Target, an SRPBCC family protein from Chloroflexota: MVKPIVFACRQVIAKPAEEICAEIADTARWSEFNGYGILPGIASAAYETRSDSMVGSRIRVRNRDGSGHVEEIYAWEAGQQVAMKLYEFTPPLSRLADHFTEEWAFAADPRGTLVTRRFQMFARRPLTRLPLWGISQLFRRAVARHLAEMAAAANGR

Starting design, a 63-residue minibinder: QKKLSKKELRELMKKFVKFYKKAEEEGDDDDDDDVSDDDQVVIAAAASPAMEEILQMLLKQLQ

Modelled complex:
């Protein structure tokens, strides 16, 4: 088993954790993810399946460059944790990666909510880990950018 | 999109390995659990425009 590439981004956002979870569930908001460098932002996202508990919900993502993937929710504890598996990548990423996991964790902060987004990126083969590592460097910056934009939007309301 | 020769692909990978090794040297300082470096844009060799260009060339070969 190839060791995953792991990173986390943290940001205090001036709104309650429950409101942040509601934004995650709102796929109309997913196009606010703008990418970074050659990594594309999201053009659209839609539920293929949505469960009452949120767990098992599948969201189909199309990126602005025509690539895409599915995000499947496997943990949903409102205001505490949301976790997703990313898979069914289009080429070329499908040749490098088997899947990613993404975890949102929420902790109380005097200024709002401390949000942590942690990713694990699993290479398809040992040899694809190096180019996937290159993607991770850009992806980490894209995630940090998105969190910063969420924080800025919360302050400007 | 031009397909690269086997030799050309090896040369691209060699250049990419150099970025990885440079980031590994710098990353020993960046790999802190709670460091707020995530809140700052840090210019690292691994995320340079040159690294992005090589990565893009490699990704095109995998289409």
């Amino acid at each position: 088993m190839v060791k995953p590439i792991v990173f986390a981004c943290r940001q205090v956002i001036a709104k309650p954790a429950e409101e942040i979870c509601a934004e995650i569930a709102d796929t109309a908001r997913w196009s606010e993810f703008n990418g970074y460098g050659i990594l594309p932002g999201i053009a659209s996202a839609a539920y293929e399946t949505r469960s009452d508990s949120m767990v098992g919900s599948r969201i189909r993502v199309r990126n602005r460059d025509g690539s895409g993937h599915v995000e499947e929710i496997y943990a949903w504890e409102a205001g505490q944790q949301v976790a997703m598996k990313l898979y069914e990548f289009t080429p070329p990423l499908s040749r490098l990666a088997d899947h990613f996991t993404e975890e949102w964790a929420f902790a109380a902060d005097p200024r709002g909510t401390l949000v942590t987004r942690r990713f694990q990126m699993f290479a398809r083969r040992p040899l694809t880990r190096l180019p996937l590592w290159g993607i991770s460097q850009l992806f980490r910056r894209a995630v940090a950018r998105h969190l910063a934009e969420m924080a800025a939007a919360a302050n400007g309301r | 999109q031009k397909k690269l020769s086997k030799k050309e692909l090896r040369e691209l990978m060699k250049k990419f390995v150099k970025f990885y090794k440079k980031a590994e040297e710098e990353g020993d300082d960046d790999d802190d659990d709670d460091v707020s470096d995530d809140d700052q844009v840090v210019i690292a060799a691994a995320a340079s425009p040159a690294m992005e260009e090589i990565l893009q060339m490699l990704l095109k070969q995998l289409q």

The site on the target was largely helical. A hydrophobic stretch, L130 to L138, led on to R141, and nearby lay the loop residue I38 and a patch formed by P92, R95 and L96. The binder's helix 1 rested on the target's L130 and W133, and helix 3 met Q137 and R141. Helix 4 ran across the target's L138, G134, I135 and I38 to the P92 patch. All structures and binding effects here are computational estimates that only experiments could confirm.

The first mutant of the binder, V42N/E52Q, was predicted to improve binding greatly. In helix 4, E52 had packed against the target's L138; Q52 kept that contact and added a hydrogen bond to the backbone of the target's I38. An amide can donate a hydrogen bond where a carboxylate cannot, which may explain the gain. However, N42 in helix 3 now grazed the target's R141, where V42 had made no lasting contact, and the pose shifted, so neither edit could take sole credit. This mutant became the current lead.

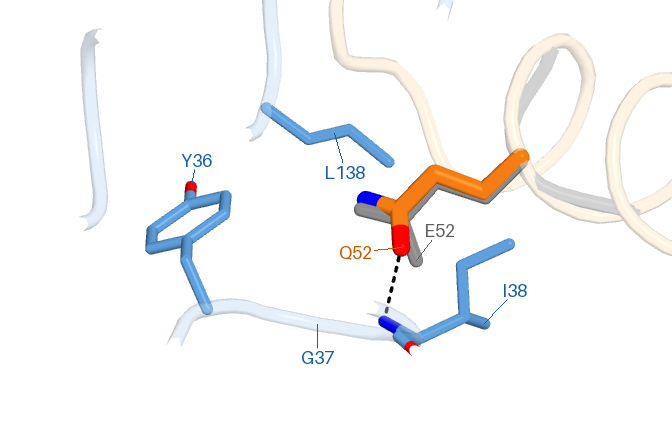
E52Q beside the target's Y36, G37, I38 and L138, with the old side chain in gray, the new one in orange and target residues in blue. These views use one predicted model apiece and draw its polar contacts as dashes; the text goes by what most predictions agree on, which may be fewer bonds.

I43Y/L59F was predicted to impair binding severely. The binder's I43 had lain against the target's R141 and formed a backbone hydrogen bond with it, while L59 had covered the target's P92. Aromatic rings may have crowded either spot, but the mutant had no reliable pose in which to check. The lead was kept.

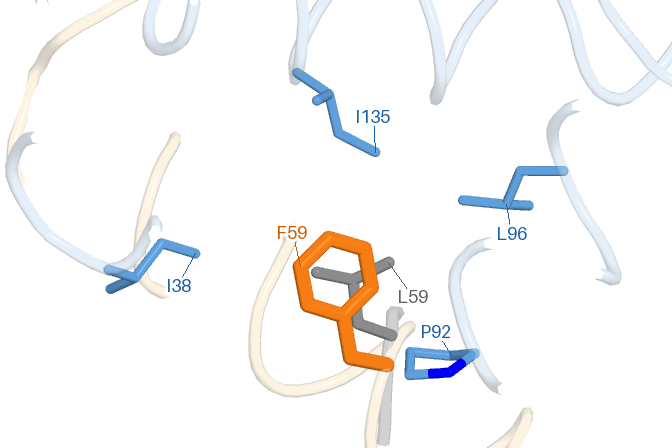
L59F among the target's I38, P92, L96 and I135.

K22I/I43V also came out far behind in the prediction and was dropped. K22, in helix 1, had no steady partner on the target, and valine only shortened the side chain next to the target's R141 by one carbon. The earlier contacts did not explain so large a loss.

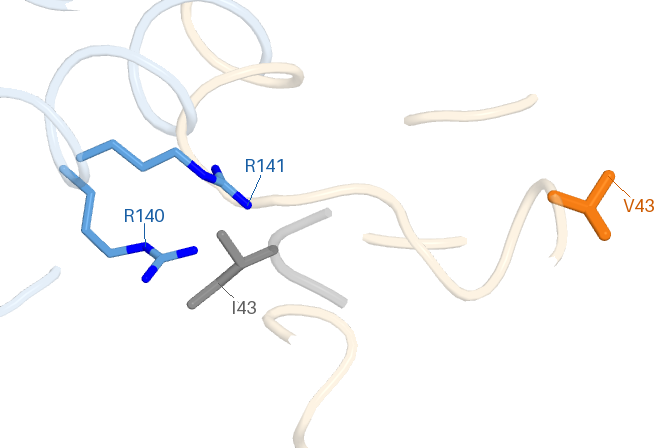
I43V near the target's R140 and R141, with the mutant laid onto the lead's pose.

F16W/A44S/L59E was predicted to be strongly deleterious, with no dependable binding mode. The binder's F16 had sat among the target's L130, P131, W133 and G134, where tryptophan may have been too bulky. Glutamate put a charge in place of the leucine covering the target's P92, another plausible cost, whereas A44 had only brushed the target's R141. These edits were not retained.

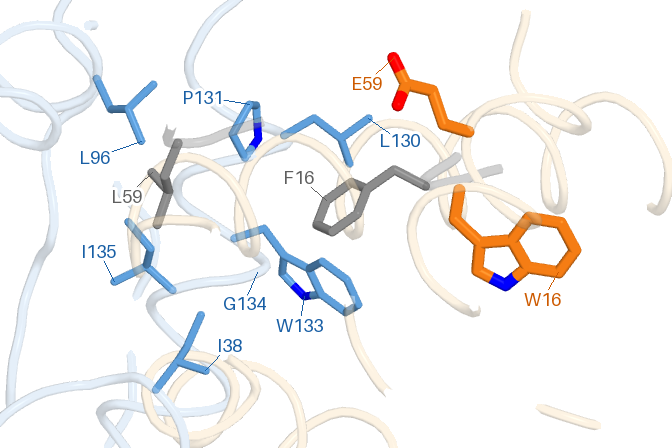
F16W and L59E overlaid on the lead's pose, with the target's I38, L96, L130, P131, W133, G134 and I135.

F16M/D33E/V35A was predicted to bind more tightly and became the current lead. In helix 1, M16 kept phenylalanine's contacts with the target's L130 and W133 but gave up P131 and G134, and the binder's M51 now packed on G134. A slimmer, flexible side chain may have let helix 4 settle closer. Loop positions 33 and 35 made no steady target contact before or after, though an indirect contribution could not be excluded.

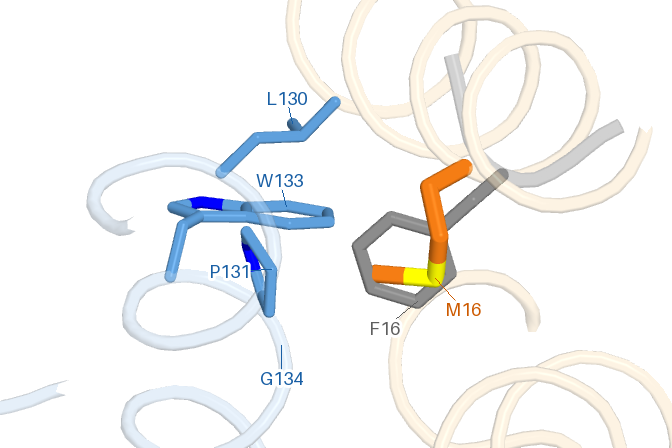
F16M next to the target's L130, P131, W133 and G134.

For A46E/Q63D, the prediction was much weaker binding, and the lead stood. A46 in helix 3 had fitted against the target's Q137, and the terminal Q63 had lightly touched the target's P91, P92 and R95. No convincing complex emerged, possibly because a long, charged side chain could not occupy alanine's small space.

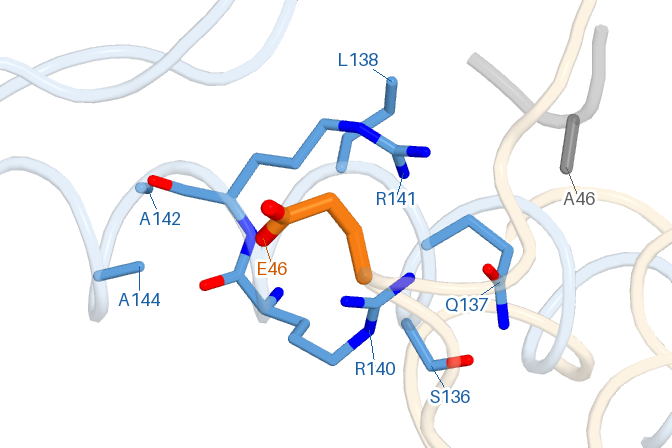
A46E near the target's Q137, R140 and R141, shown on the lead's pose.

Q56E/L62E was predicted to impair binding heavily and was set aside. In helix 4, Q56 had rested on the target's I38, while L62 had packed against the target's P92, R95 and L96 and made a backbone hydrogen bond with R95. Both edits brought acids to nonpolar surfaces, where shedding water would be costly.

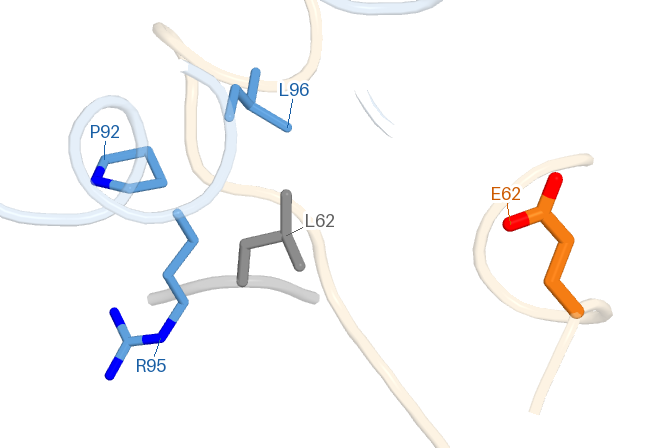
L62E facing the target's P92, R95 and L96, with the mutant superimposed on the lead's pose.

I43D/L62E likewise fell far behind the current lead in the prediction. Each acid replaced a hydrophobic residue that had made a backbone hydrogen bond with a target arginine, R141 or R95. Salt bridges might have seemed possible, but no credible pose formed. An arginine's long stem also offers nonpolar surface, so it need not call for an acidic partner.

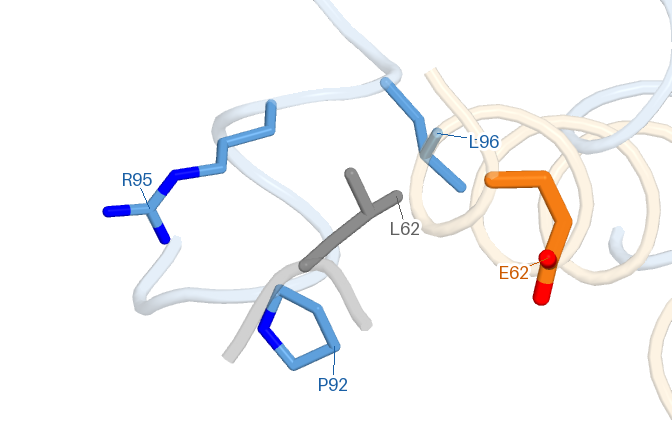
L62E from I43D/L62E, placed on the lead's pose beside the target's P92, R95 and L96.

D28N/L62Q was predicted to bind far more weakly and was discarded. D28 in helix 2 had made no stable contact with the target, so suspicion fell on the loss of leucine from the target's P92, R95 and L96. Glutamine is uncharged, which suggested that polarity alone might be unwelcome there.

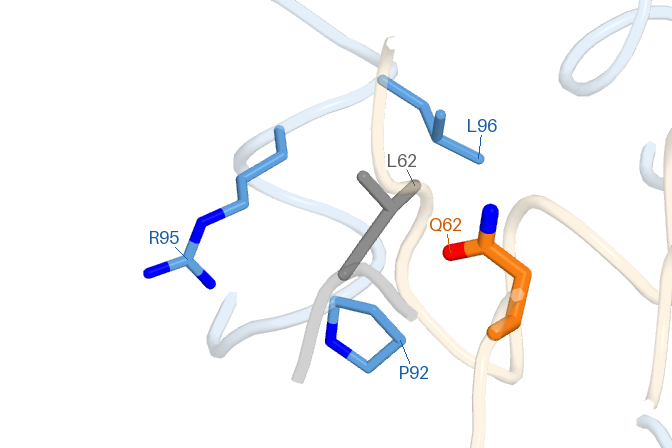
L62Q with the target's P92, R95 and L96, drawn on the lead's pose.

With F19T/Q40H/A46L, predicted binding deteriorated sharply, and the lead was unchanged. Threonine removed the helix 1 ring that had packed on the target's W133, and leucine enlarged the alanine facing the target's Q137. Q40 in helix 3 had not engaged the target. Either lost packing or crowding could have been responsible, but the pose was too uncertain to tell.

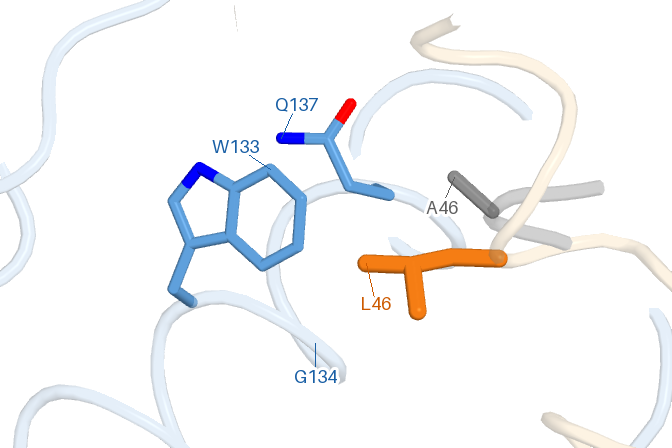
A46L alongside the target's W133, G134 and Q137.

Q40M/Q56F was predicted to be highly deleterious and was not kept. Of the two binder glutamines, only Q56 had contacted the target, at I38. Phenylalanine might seem a natural partner for isoleucine, yet no trustworthy complex resulted. A rigid ring may have fitted poorly, although the old contacts gave no clear answer.

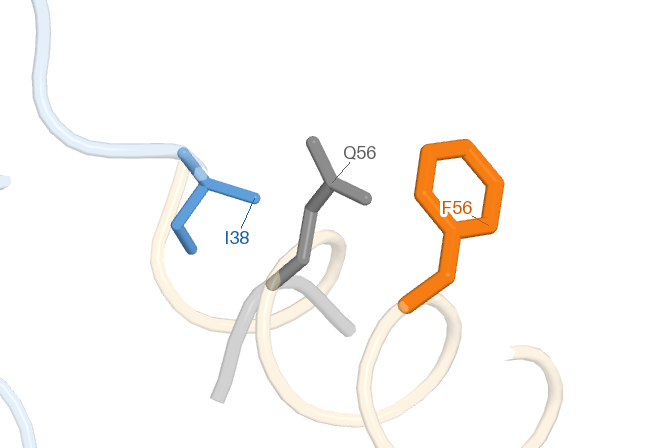
Q56F beside the target's I38, with the mutant laid onto the lead's pose.

A44G/A47I/L55A came out far behind the current lead in the prediction. L55 had been central to the helix 4 interface, touching the target's I38, P131, G134 and I135, and alanine would probably leave a cavity. Isoleucine also added bulk where A47 had met the target's R141, while glycine at the noncontacting position 44 could have loosened helix 3.

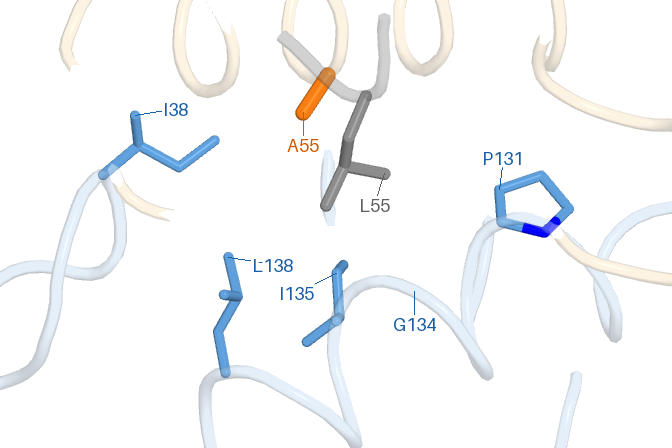
L55A overlaid on the lead's pose, among the target's I38, P131, G134, I135 and L138.

D28Q/M51S was predicted to weaken binding markedly, so the lead stayed. The binder's D28 lay off the interface, but M51 in helix 4 had covered the target's G134 and L138. Glycine leaves a hollow on a helix surface that a partner's side chain can fill, and a short, polar serine probably could not reach it.

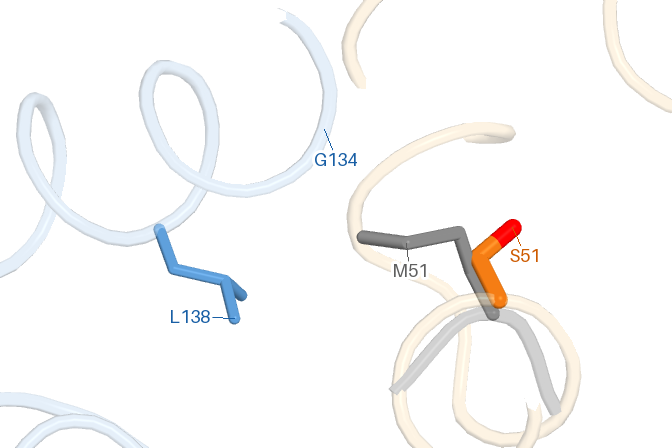
M51S opposite the target's G134 and L138.

L62I/Q63E was predicted to impair binding substantially and was rejected. Isoleucine preserved hydrophobicity but branches closer to the backbone, which may have spoiled the fit against the target's P92, R95 and L96. Glutamate added a charge where Q63 had skimmed the target's P91, P92 and R95. Without a well-defined pose, the effects could not be separated.

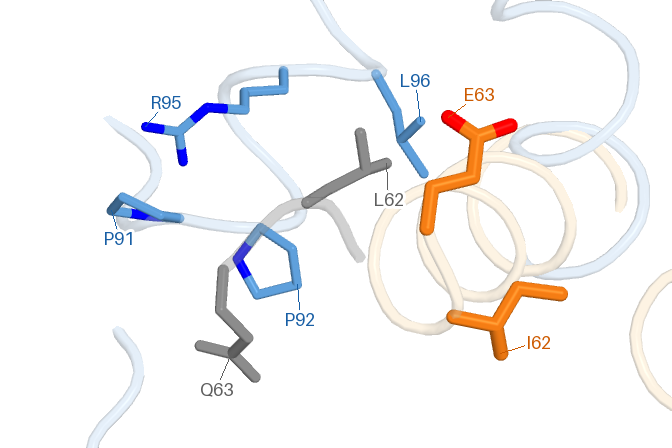
L62I and Q63E on the lead's pose, near the target's P91, P92, R95 and L96.

The prediction placed Q40D/A46Y/A47D far behind the current lead. Position 40 had been clear of the target, but the two binder alanines had packed against the target's Q137 and R141. Tyrosine was the third larger residue at position 46 to appear in a mutant that failed to dock convincingly, consistent with helix 3 needing a close approach.

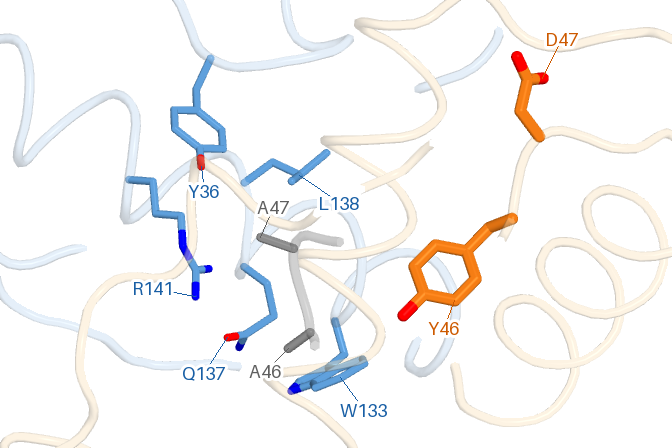
A46Y and A47D superimposed on the lead's pose, with the target's Y36, W133, Q137, L138 and R141.

K15E/L62F was predicted to bind much more weakly and was not carried forward. K15 in helix 1 had no lasting target contact, and phenylalanine kept a nonpolar side chain for the target's P92, R95 and L96. The contacts did not explain the loss, although reversing a charge can affect a binder's own helices.

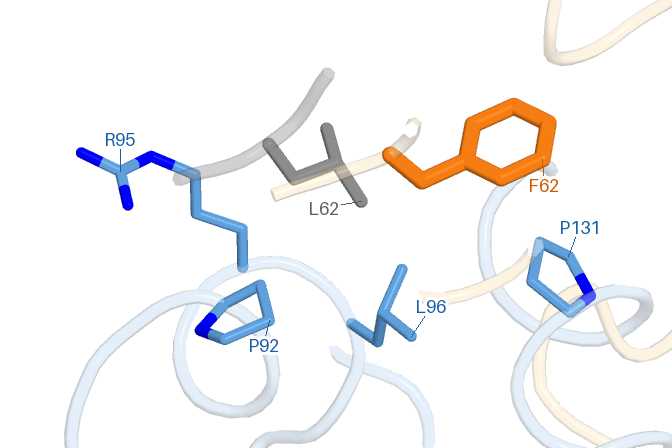
L62F laid onto the lead's pose, beside the target's P92, R95, L96 and P131.

Y20S/L55F/L62I was predicted to be strongly deleterious, leaving the lead in place. Serine removed the helix 1 ring that had rested on the target's L130 and W133. Phenylalanine enlarged the residue lying among the target's I38, P131, G134 and I135, and isoleucine reshaped the one at the target's P92 patch. Any of these could have disturbed the packing.

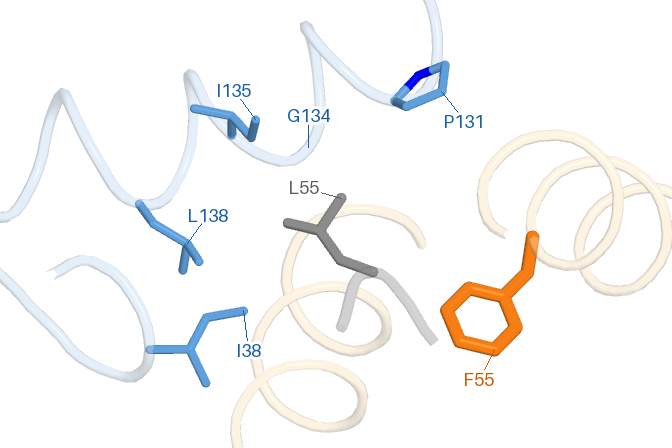
L55F among the target's I38, P131, G134, I135 and L138, shown on the lead's pose.

V17L/L62F was predicted to improve binding and became the current lead. L17 in helix 1 packed on the target's L130, as valine had. F62 still covered the target's P92, R95 and L96, and the backbone hydrogen bond with R95 passed from binder position 62 to Q63. Larger nonpolar side chains may have filled these spots better. Since L62F had also been part of K15E/L62F, its effect evidently depended on its companion edit, or the earlier loss came from K15E.

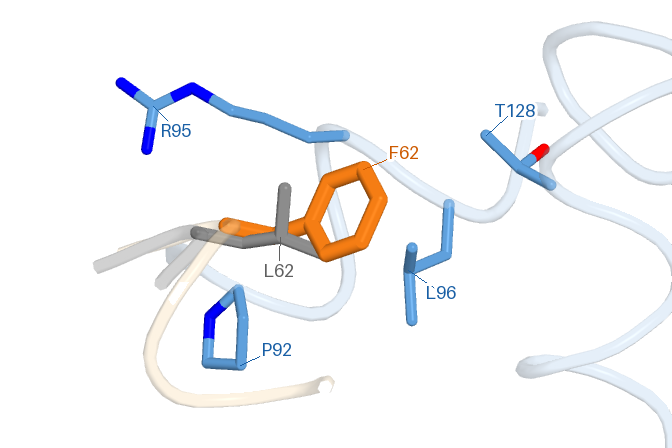
L62F with the target's P92, R95, L96 and T128.

F19Y/I43V/Q56K was predicted to be neutral, and the lead was retained. Y19 packed on the target's W133 just as phenylalanine had. V43 lost both the packing and the hydrogen bond with the target's R141, K56 only grazed the target's I38, and the binder's M51 left the target's G134. These contacts therefore seemed dispensable in this setting, and I43V was not invariably damaging, despite the result for K22I/I43V.

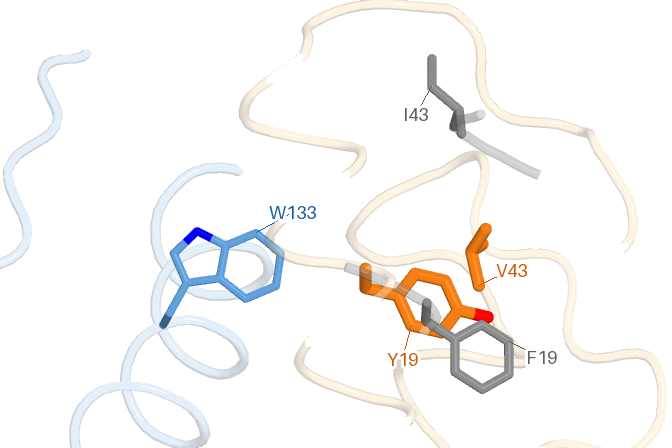
I43V and F19Y with the target's W133, the old binder laid onto the new pose.

The best design overall came from the V17L/L62F mutant and carried F16M/V17L/D33E/V35A/V42N/E52Q/L62F relative to the start. It was predicted to bind far more tightly than the starting design, with a confidently modelled interface.

Final design: QKKLSKKELRELMKKMLKFYKKAEEEGDDDDDEDASDDDQVNIAAAASPAMQEILQMLLKQFQ

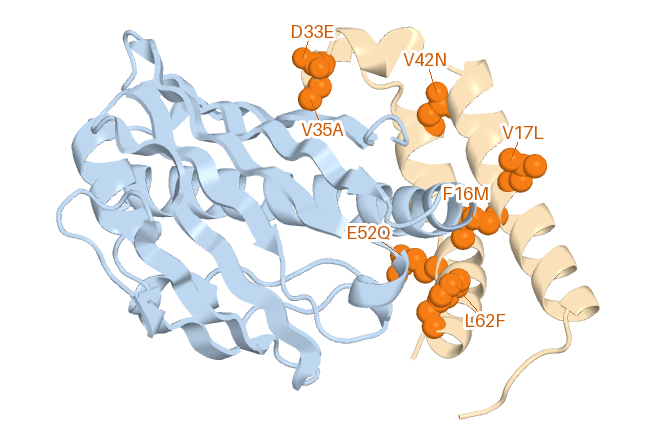
The whole final complex, with the target in pale blue, the binder in pale orange and side chains that differ from the start as orange spheres.

For this target, the predictions favored broad hydrophobic coverage with a few well-placed hydrogen bonds. On the binder's helix 1, M13, M16, L17, F19, Y20 and A23 covered the target's L130 and W133, with flexible methionine suiting position 16 and either phenylalanine or tyrosine serving at 19. On helix 3, the predictions favored small alanines at 46 and 47, against the target's W133, Q137 and R141. On helix 4, they favored methionine at 51 and leucine at 55 over the target's G134, leucine at 59 on its P92, and leucine or phenylalanine at 62 on its P92, R95 and L96. Glutamine at binder position 52 supplied a hydrogen bond to the backbone of the target's I38, and Q63 made a backbone hydrogen bond with the target's R95.

The predictions argued against enlarging binder positions 46 and 47, shrinking 19, 20, 51 or 55, putting rings at 55 or 59, and placing polar residues at 59 or 62. Acids introduced near the target's arginines did not pay off either. Because every mutant combined several edits, these preferences remain inferences, best supported at positions 46 and 62, where several substitutions pointed the same way.